Scientist: The target is a DsrE family protein from a bacterium, and the binder is a 92-residue minibinder.

Target: MHGDKHHDHHEHHGSDDERGRKRRTTIVISRHGMGDAPAELSLKLVQSHLGLLDADDRVPYAICLYGEGVKLAVEGSAVLDELRSLAAKGARVVVCTTCLNFFGLADRLQAGAAGSMKDIVEMQWNAKRVITL

Starting binder: GKALRRALKQLKKMEKQTKKIIKKVKKAKRDAKKVKKLRKQVLKIGNKFNQILPKHRIEDDVPEPRKALIALRKALRIIKVARRANRRRANQ

This is the structural model for those sequences.
């Protein structure tokens, strides 16, 4: 994985290739919940999942929210506490700006930071593992 | 640049603020209401931290964000222990 100096004399993916990319996990959430399930169950599942990550200090490198997943980071979301706690532990919580604008939610963002699809692609490519909930 | 220097200074202030909160939690760990308020303060600092890094493209290995993050994680760990102990005492 880490090549010798011959294999790495020009940078992979810019300056952060060697700072633990092999252990980085990015979580992707594209819906207002987890799994294909009725809304109440789907929301309970994502809350349980994020709650377990937080309780066990399993802090992902990034949590990317797009599509209806952006609703998890706005006012009234059942998982604001979990997202904020993971972010305070270092998770980069990136919330799709295009999606926030489409739903009219940009002014109600309460966890993480609004970001572009370019940011989301970067968070996915800078991780060894990408888990879609 | 000037904006980056200000961001790094903000991160250093966040570390200091978080360390003060750690001291307050240790002193008031049996006061469930106080610990809850202190947790809210830590989460507020963490929200600002999450917004600063991507805005200024600050790397994780720069000292200021790294120290702030270490302090934030320590604060949340100590708060978690205190809250669990307070719940156990309340259930006795």

Every structure here is modelled and every effect on binding is a computed estimate, with nothing yet tested at the bench. The first variant is N47D/N50L/L76K, with 47 and 50 on the binder's helix 2 and 76 on helix 3. How does it fare against the starting design?

Colleague: A large predicted loss, so the starting design stays the parent. In the parent, N50 packs on the target's A87 and its side chain hydrogen-bonds to the backbone of A91, L76 packs on A88 and K89, and N47 only grazes the loop at Q110, A111 and G112. The variant has no reliable modelled pose, so its new contacts can't be read. One inference is that leucine at 50 can't replace asparagine's hydrogen bond, but the three edits aren't separated.

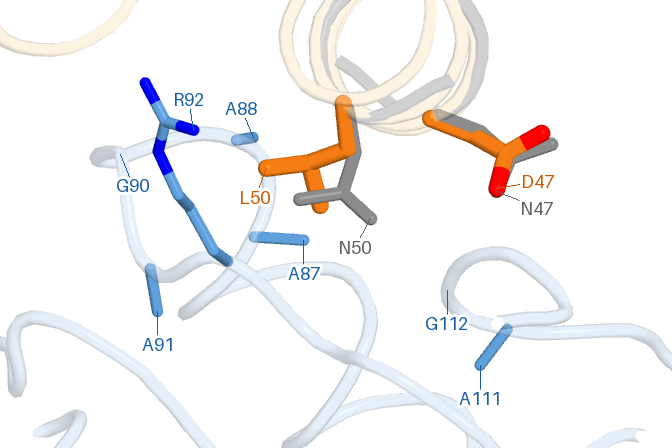
Edits N50L and N47D laid onto the earlier design's pose, with the old side chains gray, the new ones orange, and the target's A87, A88, G90, A91, R92, A111 and G112 blue. The close-ups each come from a single predicted structure, whose polar contacts are dashed; the text follows the consensus of the predictions, so the two can differ.

Scientist: Next is L43G/D60E. Binder residue 43 is on helix 2, and 60 is in the loop before helix 3.

Colleague: Predicted affinity decreases sharply, and the parent is unchanged. L43 packs on the target's R84 and S85, while D60 forms a salt bridge with R92. No trustworthy pose emerges for the variant. Glycine has no side chain to cover R84 and S85, which probably hurts. Glutamate keeps the negative charge of D60 but is longer, and its share of the loss is unknown.

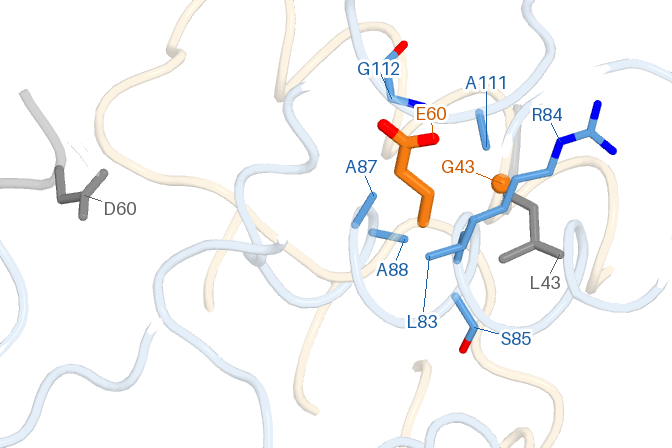
Edits L43G and D60E laid onto the earlier design's pose, near the target's L83, R84, S85, A87, A88, A111 and G112.

Scientist: What about N50D/R57D, which puts an acid on helix 2 and another in the loop?

Colleague: Again a large predicted loss. The parent's N50 has the contacts with A87 and the A91 backbone already described, and R57 lies at the edge of contact with the target's E122. The variant's pose is too uncertain to show what replaces them. R57D swaps a positive charge for a negative one near an acidic target residue, so repulsion is a plausible contributor.

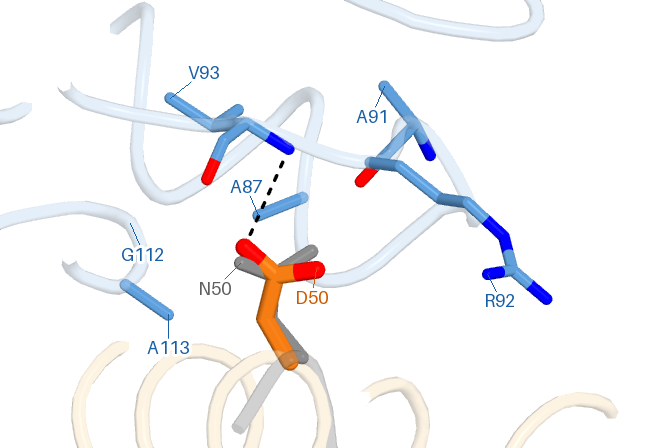
Edit N50D near the target's A87, A91, R92, V93, G112 and A113.

Scientist: Then L43D/E59G, with 43 on helix 2 and 59 in the loop?

Colleague: This one also falls far below the parent in predicted affinity. L43 packs on the target's R84 and S85, and E59 sits near D16, a like charge that glycine removes. The model can't place the variant confidently. Aspartate at 43 gives up leucine's nonpolar bulk, a likely cost, though the pair of edits leaves that unproven.

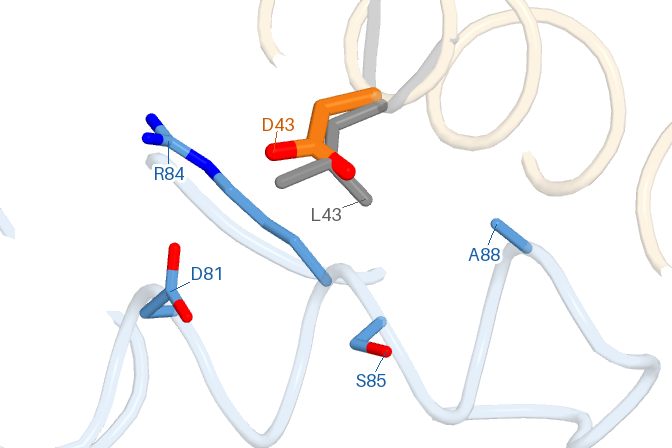
Edit L43D laid onto the earlier design's pose, near the target's D81, R84, S85 and A88.

Scientist: Now K9R/K24Q/P54M. Residues 9 and 24 are on helix 1, and 54 is on helix 2.

Colleague: A large predicted gain, so all three edits carry forward into a new parent. Neither 9 nor 24 has a steady target contact before or after. P54 has none either, but M54 packs on the target's V94, A113 and D119. A long, nonpolar side chain suits V94 and A113, which makes M54 the likeliest source of the gain, though no variant tests it alone.

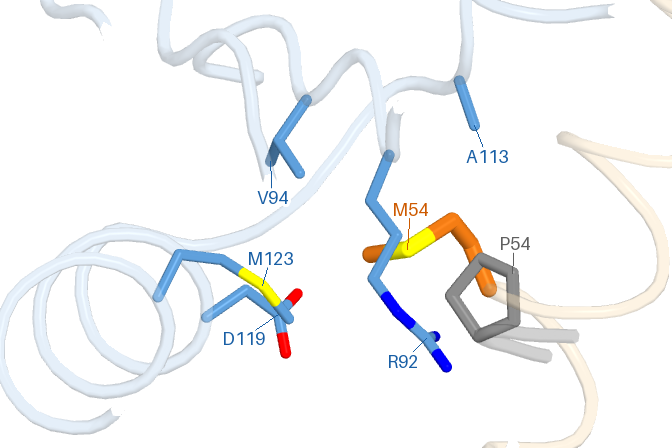
Edit P54M near the target's R92, V94, A113, D119 and M123.

Scientist: On that parent, what does K55E/P65A do? Residue 55 is on helix 2 and 65 on helix 3.

Colleague: Predicted affinity increases, and both edits join the parent. Neither position steadily touches the target, before or after. Elsewhere, N47 now packs on the target's A111, while L76 loses its packing on A88. Those small shifts don't explain the gain, and the edits can't be ranked against each other.

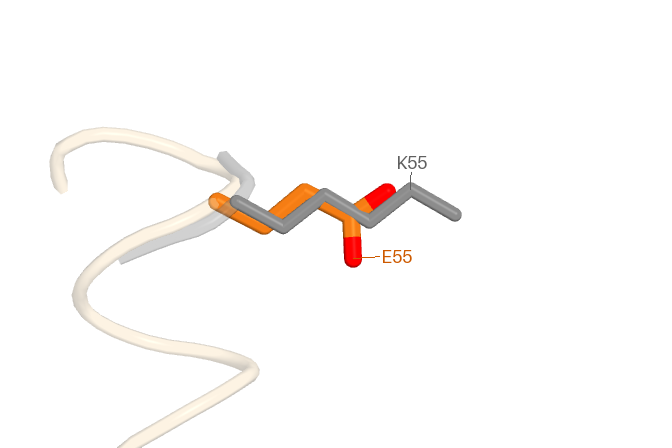
Edit K55E, with no target residue close enough to be drawn.

Scientist: Next, N47M/N50D/L69P, two edits on helix 2 and one on helix 3.

Colleague: A predicted loss, so the parent stands. In this parent, N47 packs on A111 and its side chain hydrogen-bonds to the backbone of the target's G112. M47 packs on Q110 and A111 but loses that bond, plausibly because methionine is a poor polar partner. D50 keeps N50's packing on A87 and its hydrogen bond to the V93 backbone. L69 packs on K89 and G90, whereas P69 reaches only G90. A new salt bridge from D60 to the target's R24 doesn't rescue the variant.

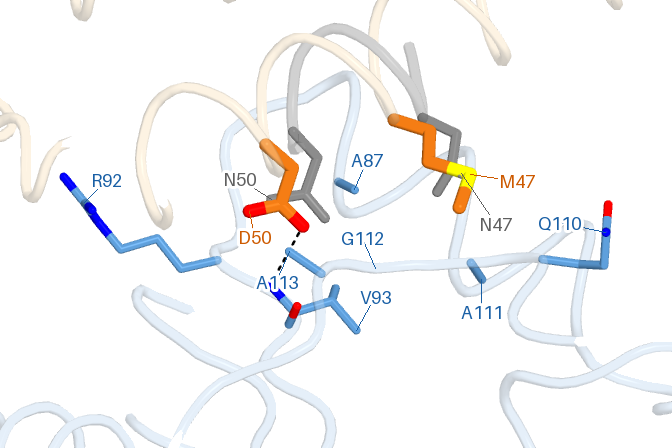
Edits N50D and N47M near the target's A87, R92, V93, Q110, A111, G112 and A113.

Scientist: And R57A/R73D, one in the loop and one on helix 3?

Colleague: The predicted loss is large. In the parent, R57 forms a salt bridge with the target's D119, and R73 packs on K89 while its side chain hydrogen-bonds to K89's backbone. A57 touches nothing steadily, and D73 only brushes A88 and K89. Losing the charge pair with D119 probably matters, but the damage can't be divided between the two sites.

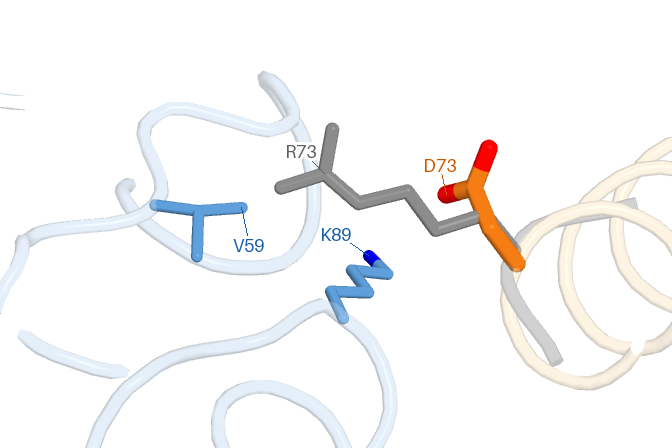
Edit R73D near the target's V59 and K89.

Scientist: How about R39H/D60W/L69I, spread over helix 2, the loop and helix 3?

Colleague: Predicted affinity decreases, and nothing carries forward. R39's salt bridge with the target's D81 disappears, and H39 makes no steady contact. W60 gives up D60's salt bridge with R92, though it packs on G90 and its side chain hydrogen-bonds to G90's backbone. I69 touches K89 and G90 more weakly than L69 does. The likeliest cost is the two lost charge pairs, even though E59 picks up a salt bridge with R92.

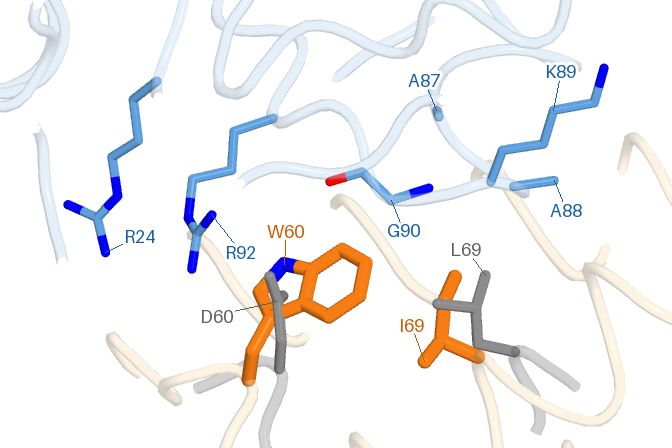
Edits D60W and L69I near the target's R24, A87, A88, K89, G90 and R92.

Scientist: L43K/I58V puts a positive charge on helix 2 and trims a loop residue. The target's D81 is close to 43, so does the lysine find it?

Colleague: It does, yet the variant is a predicted loss. K43 forms a salt bridge with D81, hydrogen-bonds to its backbone, and still packs on R84 and S85. V58 keeps the hydrogen bond that I58's backbone makes to the target's R92. The added contacts therefore don't account for the result. Perhaps a nonpolar side chain is simply preferred at 43, but I58V could also contribute.

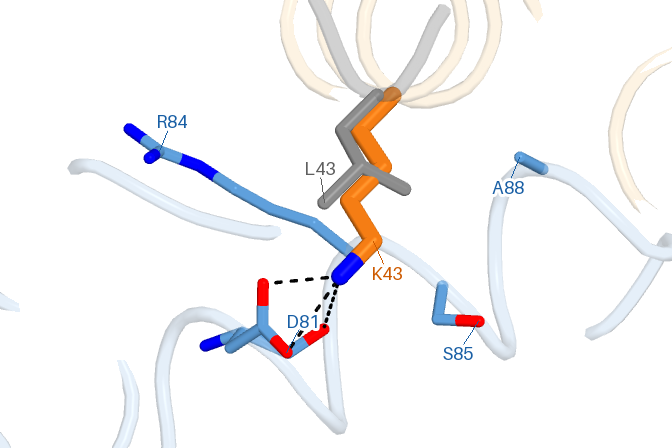
Edit L43K near the target's D81, R84, S85 and A88.

Scientist: What happens with R39I/N47S, both on helix 2?

Colleague: A large predicted loss. I39 can't form R39's salt bridge with D81, and S47 loses both the packing on A111 and the hydrogen bond to the G112 backbone. Q51's hydrogen bond to that same backbone goes too. Isoleucine's lack of charge is a reasonable part of the explanation, alongside serine's shorter reach, but the edits are tested only together.

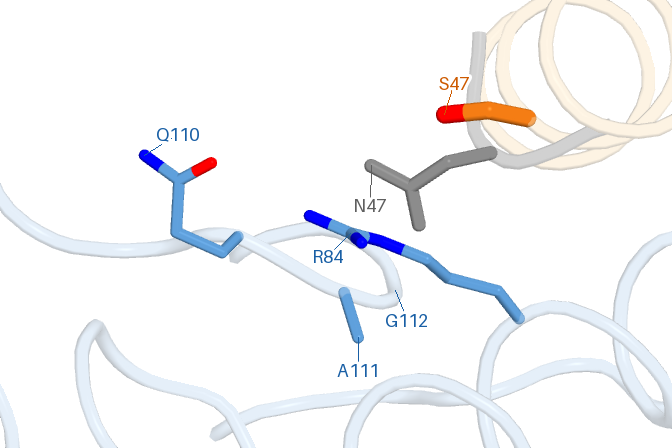
Edit N47S near the target's R84, Q110, A111 and G112.

Scientist: L43S/L76P changes a leucine on helix 2 and another on helix 3.

Colleague: Predicted affinity drops a long way. L43 packs on the target's R84 and S85, and L76 on K89. The variant gives no dependable pose to compare. Both edits shrink a nonpolar side chain that touches the target, which probably weakens the packing.

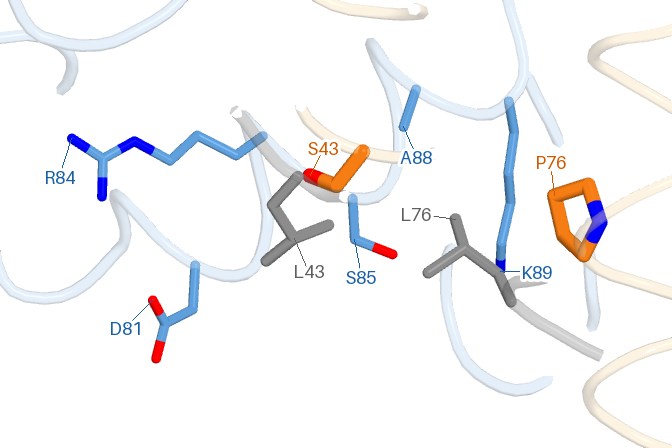
Edits L43S and L76P near the target's D81, R84, S85, A88 and K89.

Scientist: Then I58Y/L72W brings in two aromatic residues, one in the loop and one on helix 3.

Colleague: Another large predicted loss, with the parent kept. I58's backbone hydrogen-bonds to the target's R92, and L72 makes only a marginal contact with A88. Since the variant's pose is unreliable, neither new ring can be assigned a contact. Extra bulk may not fit at one or both sites.

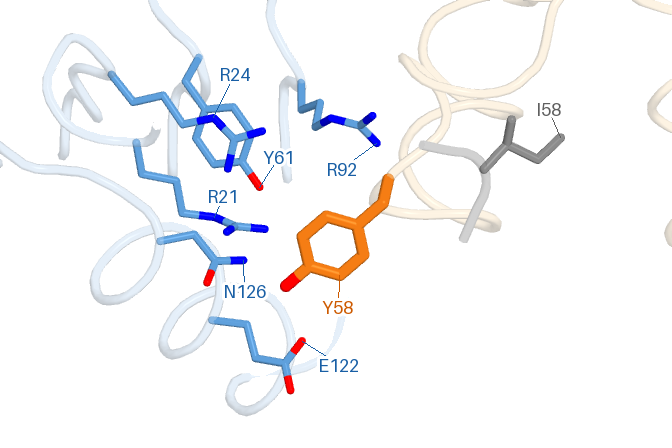
Edit I58Y laid onto the earlier design's pose, near the target's R21, R24, Y61, R92, E122 and N126.

Scientist: L43K/L53V/L72Y returns to 43 and adds edits at 53 on helix 2 and 72 on helix 3.

Colleague: That is a large predicted loss. In the parent, L43 packs on R84 and S85, L53 only skims the target's R92, and L72 is just as marginal at A88. No confident placement comes out for the variant. Tyrosine at 72 is bulkier and more polar than leucine, a possible problem, but three edits change at once.

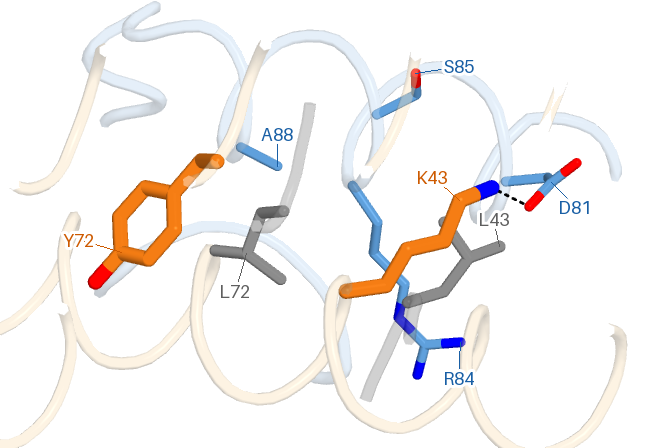
Edits L43K and L72Y near the target's D81, R84, S85 and A88.

Scientist: And E59W/L72Y, with the tryptophan in the loop?

Colleague: Predicted affinity falls heavily here as well. E59 has slight contact with the target's R92, and L72 with A88. The modelled pose is again unreliable. Tryptophan removes a negative charge near R92, which may cost something, but the tyrosine could be equally responsible.

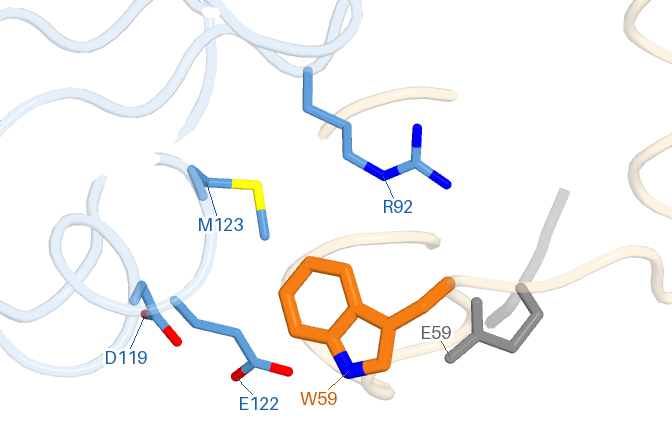
Edit E59W near the target's R92, D119, E122 and M123.

Scientist: What does L53F/R73E do, on helices 2 and 3?

Colleague: It is a predicted loss. F53 packs on the target's R92, where L53 barely reaches it. E73 keeps the packing on K89 and gains a salt bridge with K22, but loses R73's hydrogen bond to the K89 backbone. M54 also loses its packing on M123. On balance, these contacts don't clearly explain the loss.

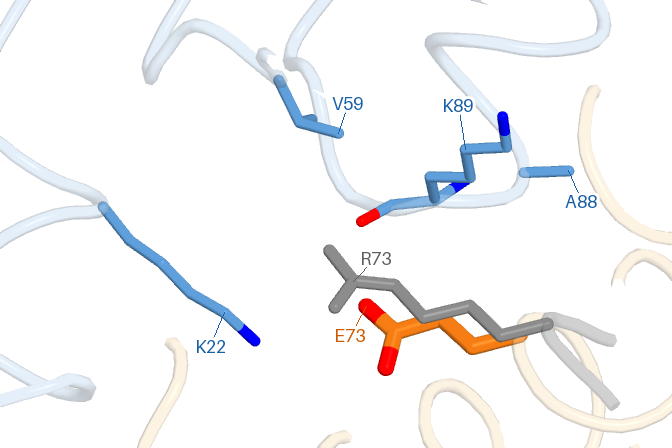
Edit R73E near the target's K22, V59, A88 and K89.

Scientist: F49R/R73K also touches helices 2 and 3, and it keeps a positive charge at 73.

Colleague: A predicted gain, and both edits enter the parent. K73 still packs on K89 without R73's hydrogen bond to its backbone. F49 barely meets the target's A87, and R49 barely meets G90. L53 now packs on R92, while N50 loses its packing on A87. The contacts are mixed and leave the gain largely unexplained, with no way to say which edit earns it.

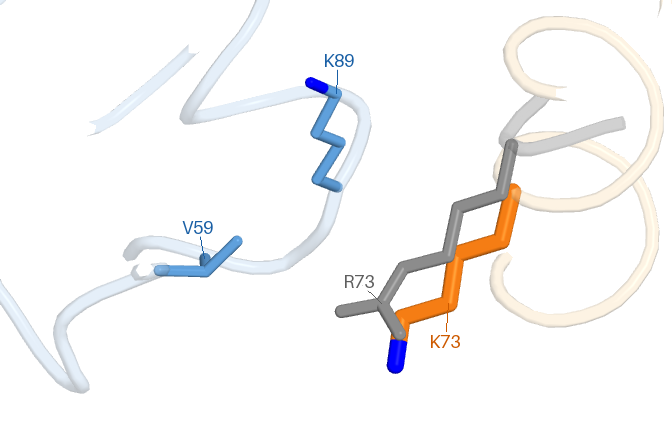
Edit R73K near the target's V59 and K89.

Scientist: From that parent, L53D/K73E/L76E places three acids on helices 2 and 3.

Colleague: A large predicted loss, so the parent holds. L53 packs on the target's R92, K73 on K89, and L76 on A88 and K89. The variant has no confident pose. Acids at 53 and 76 replace nonpolar side chains that pack on the target, a probable cost, though the three effects remain tangled.

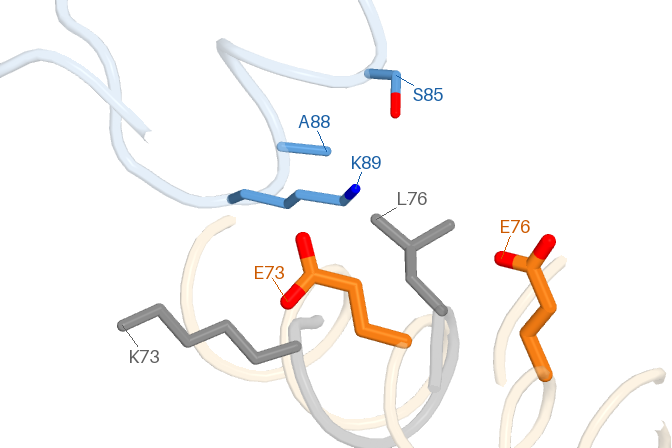
Edits L76E and K73E laid onto the earlier design's pose, near the target's S85, A88 and K89.

Scientist: Which design is best overall, then?

Colleague: The parent carrying K9R, K24Q, F49R, P54M, K55E, P65A and R73K, a large predicted gain over the start.

Best design: GKALRRALRQLKKMEKQTKKIIKQVKKAKRDAKKVKKLRKQVLKIGNKRNQILMEHRIEDDVPEARKALIALKKALRIIKVARRANRRRANQ

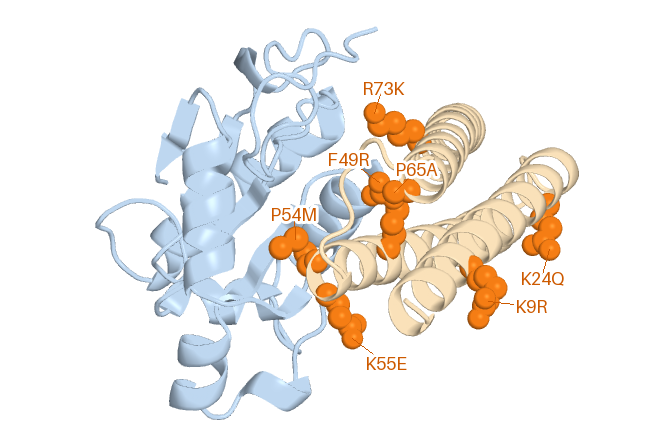
The whole final complex, with the target pale blue, the binder pale orange, and the side chains that differ from the start shown as orange spheres.

Scientist: What does this target want from a binder?

Colleague: The predictions favor a nonpolar patch framed by charge pairs. On helix 2, leucine at 43 covers the target's R84 and S85; glycine, aspartate, serine and lysine all accompany losses there, even when lysine reaches D81. Methionine at 54 fits against V94 and A113, and leucine at 53 packs on R92. On helix 3, leucines at 69 and 76 cover the stretch from A88 to G90, and proline or a charge is best avoided at 76.

For charge, the predictions favor arginine at 39 facing D81, arginine at 57 facing D119, and aspartate at 60 facing R92. Position 73 seems to prefer a positive side chain: lysine appears in a gain, while aspartate and glutamate appear only in losses.

Asparagines at 47 and 50 supply hydrogen bonds to the target's backbone at G112 and V93, and no replacement tried at either comes with a gain. Large aromatics at 58, 59 and 72 also look risky. Most of these edits were tested in combination, so each lesson is a lead to check singly. A new contact alone isn't enough either: K43 and E73 both gain salt bridges in variants predicted to bind less well.